Scientist: The target is small ribosomal subunit protein uS8, from unclassified Candidatus Saccharibacteria.

Target sequence: MFDPIADMLTRIRNAAAVGKTWVDVPYSKPKAAIADVLTRHGYLRSYQVTDDDKPVVRLQLSEEDQPNPITQVHRVSKPGRRVYTPAEDIPTVLRGRGMVILSTSSGIMSGAQARQQGVGGEIMCKVW

Starting nanobody: QVQLVESGGGLVQAGGSLRLSCAASESNFSSFEFGWFRQAPGPEREFVATIGPSESDTYYRNSVKGRFTISRDNAKNTVYLQMNNMKPEDTAVYYCAAYEILSKRLLTGRVYWGQGTQVTVSS

The two are predicted to dock like this:
């Protein structure tokens, strides 16, 4: 797997499309940070990193009584073709109805948070 | 489990104001991050505003910045959304959300949702 972030996003998208309520992905710090941003913005119900020799990030996609918030998730920056933006050029998704996730010097965060903090970074993905 | 109850929704004319409240049933209120989200007719829920444990740690979607203000009263376990200069596109069901931030190691995260309150802006 040469793009682990793309693998995570593909698993999330496929699970959401078929109505699954959960999915596991192999652990990494960037994946856990992306899961945290997604959870804070309502795209995931929760996440948990398992405490064992080969940890996974266990992602809960929906709640019994809540709508499934993810319609699409799209990988932007890739290992062979990175995409960076300054704060002032951070794109919006669906005229602000969605979200971009950036990797910045201050950590992985939403585009809205990055813009308000005046920091740019690598555009990891877009979600709506 | 955290229980969230929104109130303050209703009908308002364009240009008017409305204040939403979200009462939380959790004694850990001060350690949570809170947010307001909304869902118009259609499938997609959209972010409106968030507030961290610090009252000054706020973030807004661009289309509401300058018109809406999120705030919290830790003594009353309540989060507010003050909505001014309202527009028909603000019509939606507004949801309060709480995010548990006690895990500084990014080992677990969970969001809790209220049942929502309807806001309708008439022209």
């Amino acid at each position: 797997m040469f793009d682990p972030i793309a693998d995570m996003l593909t698993r999330i998208r496929n699970a959401a499309a078929v109505g699954k309520t959960w999915v596991d992905v192999p652990y990494s710090k960037p994946k856990a940070a992306i899961a945290d941003v997604l959870t804070r913005h309502g795209y995931l119900r929760s996440y948990q990193v398992t405490d064992d020799d080969k940890p996974v990030v266990r992602l809960q996609l929906s709640e019994e009584d809540q709508p499934n918030p993810i319609t699409q998730v799209h990988r932007v920056s890739k290992p062979g073709r990175r995409v960076y933006t300054p704060a002032e050029d951070i794109p919006t998704v669906l005229r602000g109805r969605g979200m971009v996730i950036l990797s910045t010097s201050s950590g992985i965060m939403s585009g809205a948070q990055a813009r308000q903090q005046g920091v740019g970074g690598e555009i990891m993905c877009k979600v709506w | 489990q955290v229980q969230l109850v929104e109130s303050g929704g209703g009908l308002v004319q364009a240009g008017g104001s409305l204040r939403l409240s979200c009462a939380a049933s959790e004694s850990n209120f001060s350690s949570f991050e809170f947010g307001w989200f909304r869902q118009a007719p259609g499938p997609e829920r959209e972010f409106v505003a968030t507030i961290g444990p610090s009252e000054s740690d706020t973030y807004y979607r661009n289309s509401v910045k300058g018109r809406f203000t999120i705030s919290r009263d830790n003594a009353k376990n309540t989060v507010y959304l003050q909505m001014n200069n309202m527009k028909p596109e603000d019509t939606a069901v507004y949801y309060c959300a709480a995010y548990e931030i006690l895990s500084k190691r990014l080992l677990t995260g969970r969001v809790y949702w209220g049942q929502g309150t309807q806001v309708t802006v008439s022209s």

The structures and binding effects here may be plausible, but all are computed rather than measured.

Numbering sequentially along each chain, what does L107Y in the nanobody's CDR3 do?

Colleague: It is predicted to weaken binding greatly. The binder's Leu107 lies against Val49 in a target strand, and their backbones share a hydrogen bond. With tyrosine, no reliable binding pose emerges. The larger ring may disturb that close backbone pairing.

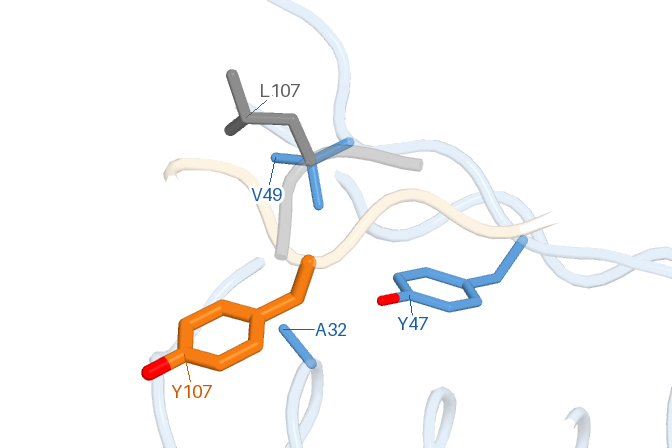
L107Y near target Ala32, Tyr47 and Val49, with the old side chain gray, the new one orange and target residues blue. Only one of the repeated predictions is pictured each time, with dashes for its possible hydrogen bonds; the text follows the consensus of the predictions, so the two can differ.

Scientist: And the same mutation next door, L106Y?

Colleague: This design is also predicted to bind far more weakly. Leu106 only grazes the target's Val49, yet tyrosine leaves the placement of the nanobody uncertain. So faint a contact doesn't explain the loss, though a rigid ring might alter the loop's shape.

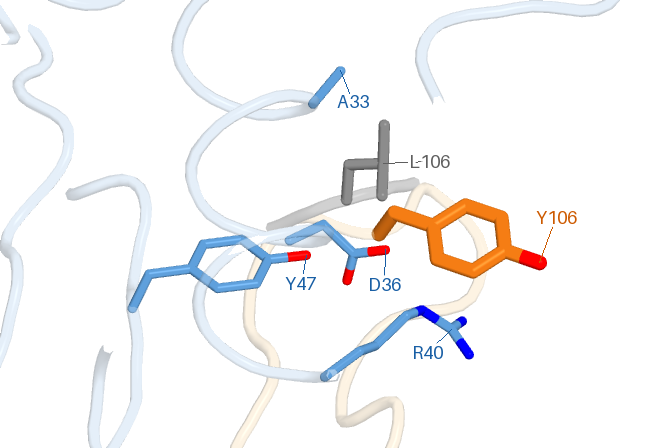
L106Y with target Ala33, Asp36, Arg40 and Tyr47.

Scientist: What about T108S, also in CDR3?

Colleague: It is predicted to strengthen binding, and this design becomes the current lead. Both threonine and serine rest against the target's Gln48, so the contacts don't reveal why. Serine keeps the hydroxyl and drops a methyl group, which may ease the fit beside the strand.

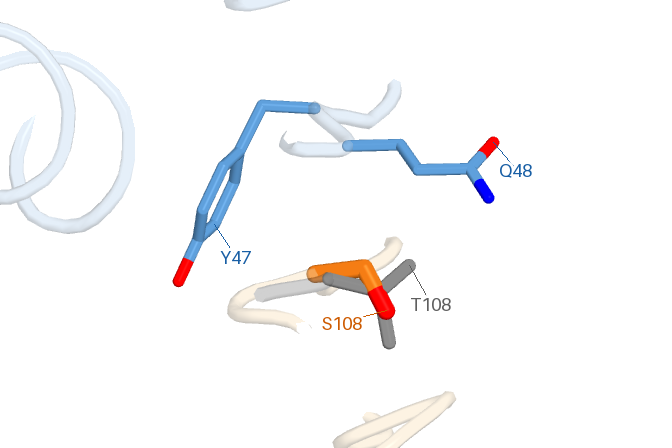
T108S with target Tyr47 and Gln48.

Scientist: With Ser108 in place, how does V111I fare?

Colleague: The design is predicted to bind more tightly and takes over as the current lead. Like valine, Ile111 sits against the target's Thr39 and Arg45 and hydrogen-bonds to Arg45 backbone to backbone. Its extra carbon probably fills the space between the target's helix and strand more completely.

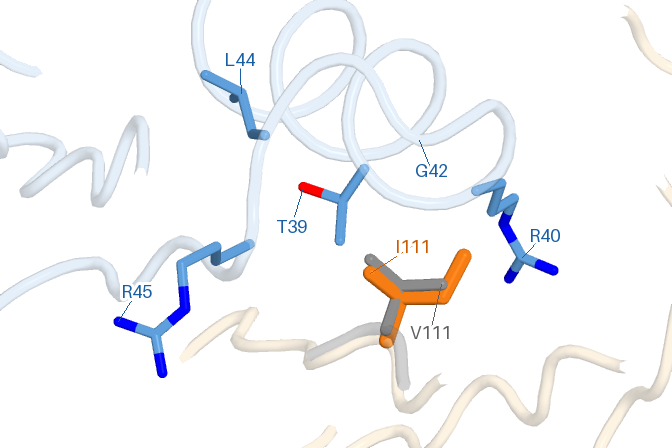
V111I with target Thr39, Arg40, Gly42, Leu44 and Arg45.

Scientist: What happens with Y99Q, earlier in CDR3?

Colleague: Predicted binding weakens sharply. Tyr99 hydrogen-bonds to Asp36 and lies against Thr39 and Arg40, all on one target helix. The glutamine design has no dependable pose. Glutamine can form hydrogen bonds too, so the missing ingredient may be the broad aromatic face.

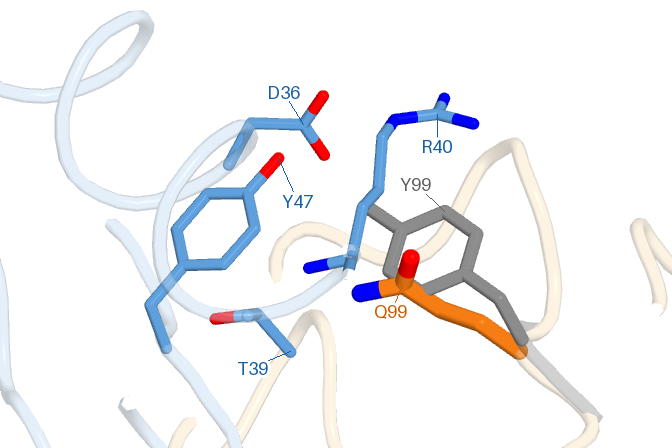
Y99Q laid onto the earlier design's pose, with target Asp36, Thr39, Arg40 and Tyr47.

Scientist: Back at position 108, what does S108Y give?

Colleague: Much weaker predicted binding. Serine fits against the target's Gln48, whereas tyrosine yields no convincing complex. Since serine also does better than threonine, I infer that room here is limited.

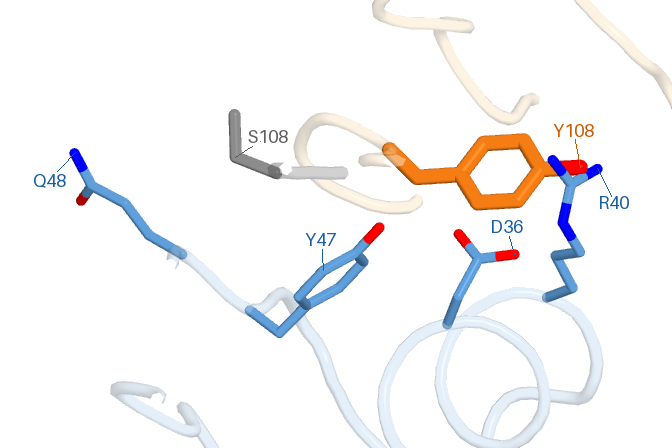
S108Y laid onto the earlier design's pose, with target Asp36, Arg40, Tyr47 and Gln48.

Scientist: And I111W?

Colleague: That is predicted to weaken binding severely. Isoleucine nestles against the target's Thr39 and Arg45, but with tryptophan the model cannot place the binder confidently. A site that welcomes one extra carbon apparently cannot take a double ring.

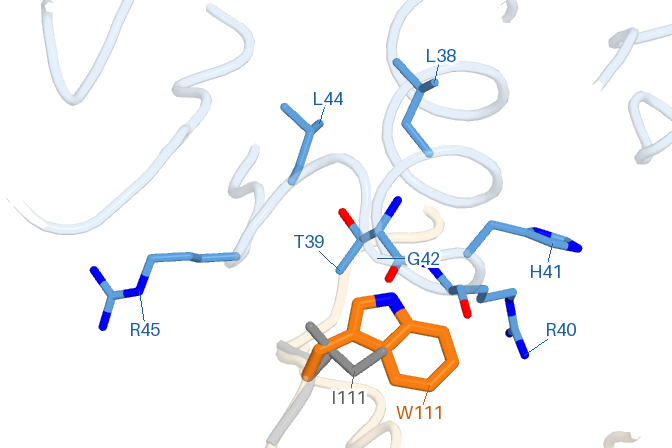
I111W laid onto the earlier design's pose, with target Thr39, Arg40, Gly42 and Arg45.

Scientist: How does L106R compare with the current lead?

Colleague: Predicted binding is essentially unchanged, and the mutation is not kept. In the current lead, Leu106 touches the target's Asp51 and makes a backbone hydrogen bond with Val49. Arg106 holds no lasting contact, and the binder's Arg105 loses its salt bridge to Asp51. The contacts don't explain why these losses cost so little, but a positive charge near an aspartate clearly doesn't guarantee pairing.

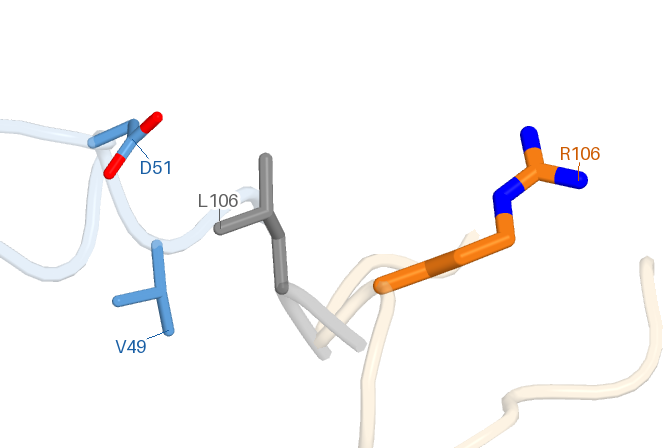
L106R with target Val49 and Asp51.

Scientist: What about S108I?

Colleague: It is predicted to bind more weakly. Isoleucine still meets the target's Gln48, but it is bulkier than serine and has no hydroxyl. Together with threonine and tyrosine, it suggests that a small polar residue suits this spot.

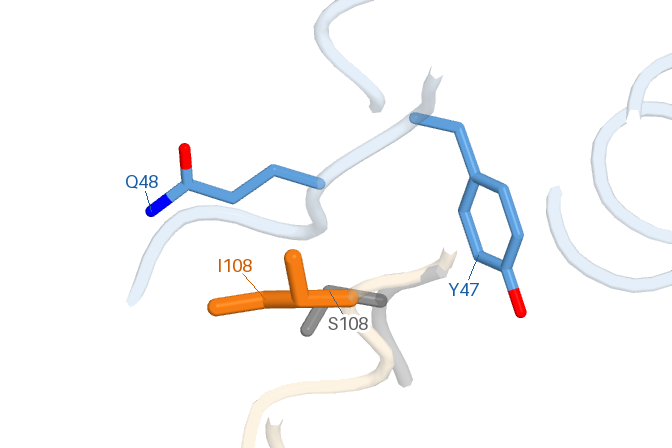
S108I with target Tyr47 and Gln48.

Scientist: Suppose Y99R, L106F and G109A come together in CDR3.

Colleague: They are predicted to weaken binding drastically, and no trustworthy pose remains. The mutations replace Tyr99 on the target helix, Leu106 beside Val49 and Asp51, and Gly109, whose backbone hydrogen-bonds to the target's Tyr47. Losing the ring at 99, adding one at 106 or crowding the strand with alanine's methyl could each be responsible.

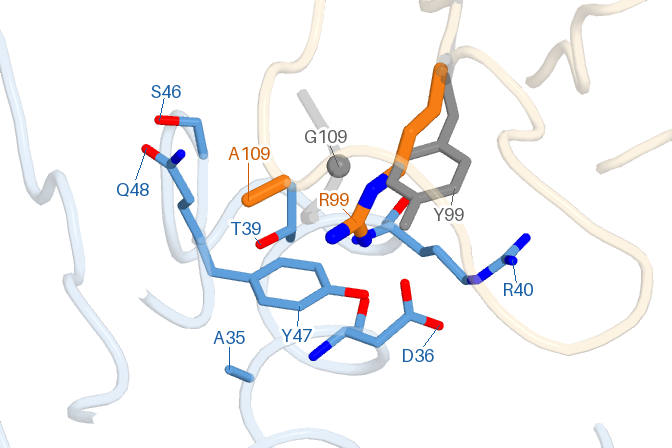
Y99R and G109A laid onto the earlier design's pose, with target Asp36, Thr39, Arg40 and Tyr47.

Scientist: What does I111K do?

Colleague: The prediction is weaker binding. Lysine keeps the backbone bond to the target's Arg45 and the contact with Thr39. It also reaches Arg40 and hydrogen-bonds to its backbone, but no longer packs against Arg45. A positive charge near those arginines is probably a poor trade for isoleucine's compact hydrophobic fit.

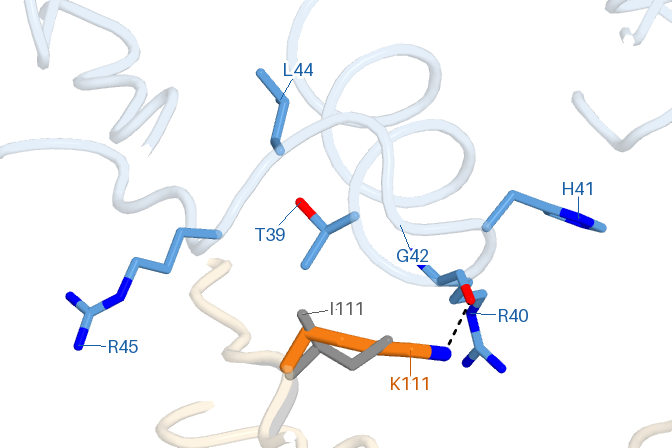
I111K with target Thr39, Arg40 and Arg45.

Scientist: And I101R, elsewhere in CDR3?

Colleague: This mutation is predicted to strengthen binding, making the design the current lead. Ile101 merely brushes the target's Arg40, while Arg101 forms a salt bridge with Asp36, which plausibly outweighs repulsion from Arg40 nearby. The binder's Leu107 also gains contact with Tyr47, and its Arg110 forms a salt bridge with Glu63, so the benefit may be partly indirect.

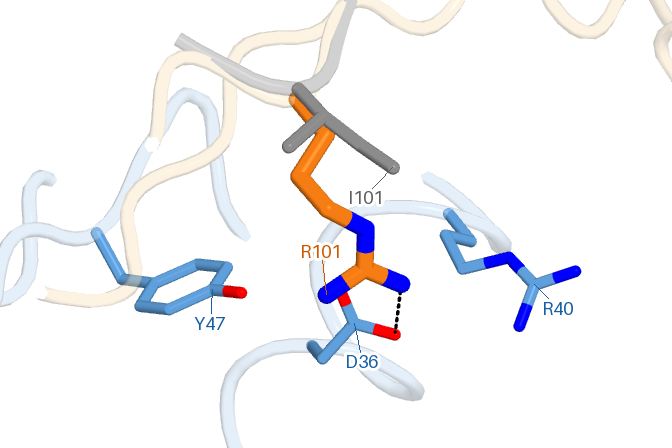
I101R with target Asp36, Arg40 and Tyr47.

Scientist: How about F32Y in CDR1, with L102S and L106T in CDR3?

Colleague: The combination is predicted to bind more tightly, and all three pass into the current lead. Positions 32 and 102 make no persistent target contact before or after. Leu106 touches only Asp51 in the preceding lead, while Thr106 also packs against Val49 and hydrogen-bonds to its backbone. Elsewhere, Tyr99 settles against Asp36, and Leu107 loses Tyr47. Threonine's small polar side chain may suit the end of the strand, but its effect can't be separated from the other two.

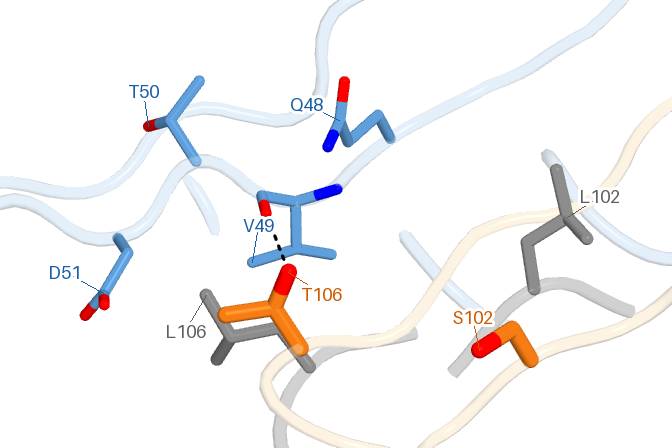
L106T and L102S with target Gln48, Val49, Thr50 and Asp51.

Scientist: What comes of Y59H in CDR2, with R110K and I111V?

Colleague: A large predicted loss of binding. His59 keeps tyrosine's contacts with Gln113 and Gln116 on another target helix. Lys110 still touches Ser46 but brings its charge near the target's Arg45, and Val111 retains isoleucine's partners. Leu107 regains Tyr47, while Tyr99 stops packing against Asp36. Valine reverses an earlier gain, and repulsion or the smaller ring could add to the cost.

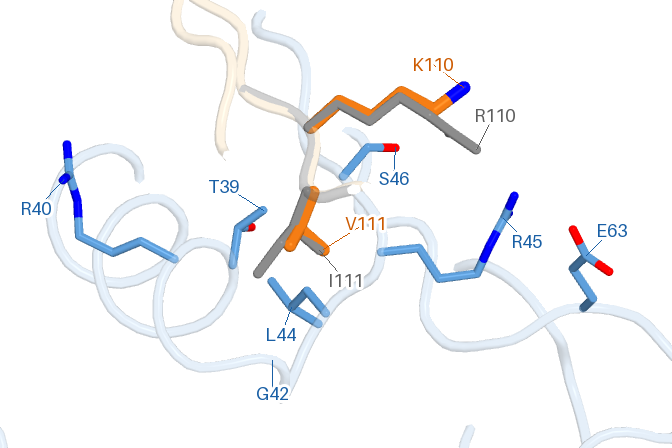
I111V and R110K with target Thr39, Arg45, Ser46 and Glu63.

Scientist: And Y59R, Y99F and R110H together?

Colleague: That design is predicted to bind more weakly. Arg59 keeps the target's Gln113, loses Gln116 and approaches the like-charged Arg40. Phe99 preserves the packing on the helix but lacks the hydroxyl that bonds to Asp36. His110 stays against Ser46, and Leu107 picks up Tyr47. Repulsion and the missing hydrogen bond are both plausible causes. The pose survives, which fits the idea that a ring at 99 matters.

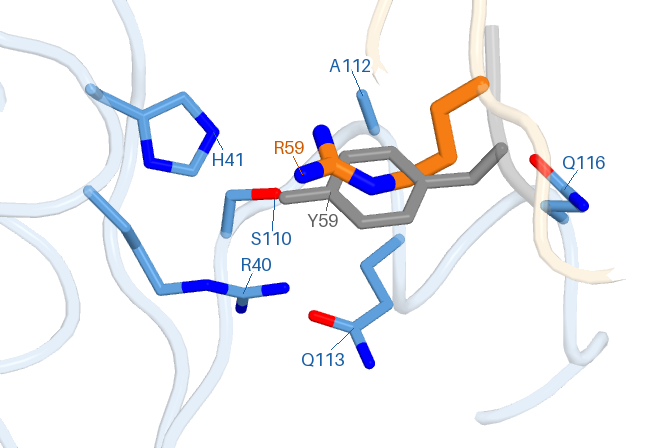
Y59R with target Arg40, His41, Gln113 and Gln116.

Scientist: What about T106V, R110Q and I111T?

Colleague: Together they are predicted to weaken binding. Val106 touches the target's Gln48 and Asp51 but loses threonine's packing and hydrogen bond with Val49. Gln110 still meets Ser46. Thr111 keeps the backbone bond to Arg45, yet exchanges isoleucine's packing for a hydrogen bond to the backbone of Thr39. Leu107 gains Tyr47, and Tyr99 loses its packing on Asp36. The swaps between polar and hydrophobic groups at 106 and 111 may both hurt, though neither is isolated.

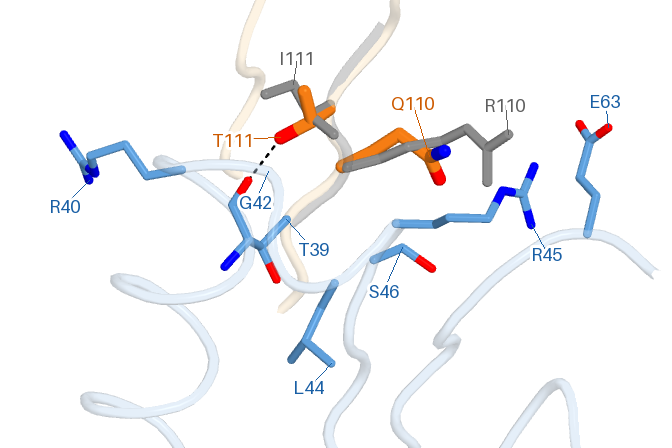
I111T and R110Q with target Thr39, Arg45, Ser46 and Glu63.

Scientist: How do Y59H, R105Y and R110Q fare?

Colleague: Binding is predicted to be far weaker. His59 and Gln110 keep their target partners, but Tyr105 gives up arginine's salt bridge to Asp51 and finds no stable replacement. Packing of Tyr99 on Asp36 and of Thr106 on Val49 also disappears. The salt bridge may matter, although the L106R design loses it without a predicted penalty. Both designs containing His59 do very poorly, making it another suspect.

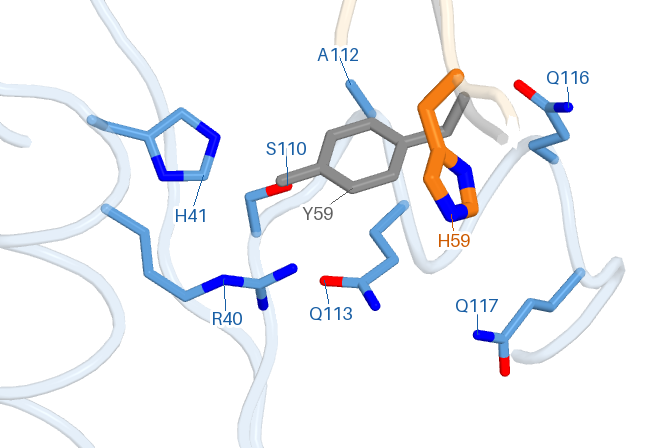
Y59H with target Arg40, Gln113, Gln116 and Gln117.

Scientist: Which design comes out best overall?

Colleague: The one combining F32Y, I101R, L102S, L106T, T108S and V111I. It is predicted to bind far more tightly than the starting nanobody, with a confidently modelled interface.

Final sequence: QVQLVESGGGLVQAGGSLRLSCAASESNFSSYEFGWFRQAPGPEREFVATIGPSESDTYYRNSVKGRFTISRDNAKNTVYLQMNNMKPEDTAVYYCAAYERSSKRTLSGRIYWGQGTQVTVSS

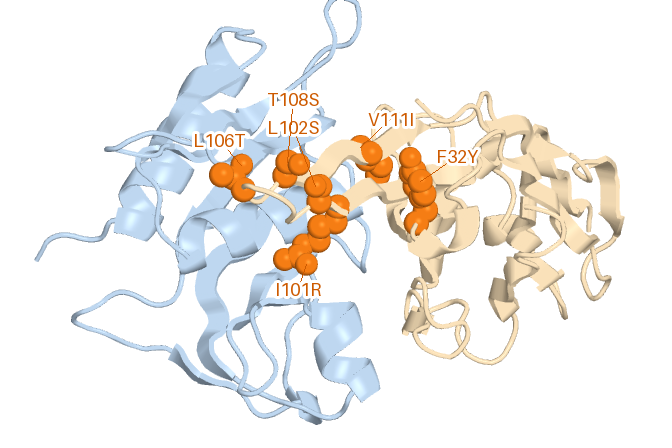
The whole final complex, with the target pale blue, the binder pale orange and side chains that differ from the start as orange spheres.

Scientist: So what does this target want from a binder?

Colleague: The predictions favor a CDR3 that runs along the target's strand, with the backbones of Leu107, Gly109 and Ile111 bonded to Val49, Tyr47 and Arg45. Along it, they prefer leucine at 107, a small polar residue at 108 and a medium hydrophobic one at 111. Thr106 and Arg105 near the target's Asp51 look useful, though neither is tested alone. Facing the helix, they favor tyrosine at 99 and arginine at 101, both engaging Asp36.

Around that core, the binder's Glu33 pairs with Arg40, its Phe37 and Phe47 rest on His41, and its Glu46 and Arg61 meet the target loop from Arg95 to Arg97. None of these is varied. Tyr59, against Gln113 and Gln116, and Arg110, against Ser46, seem worth keeping, although they change only in combinations.

The predictions argue against large aromatic rings at 106, 107, 108 and 111, and against losing the ring at 99. They also discourage positive charge near the target's Arg40 or Arg45 unless it finds an acidic partner.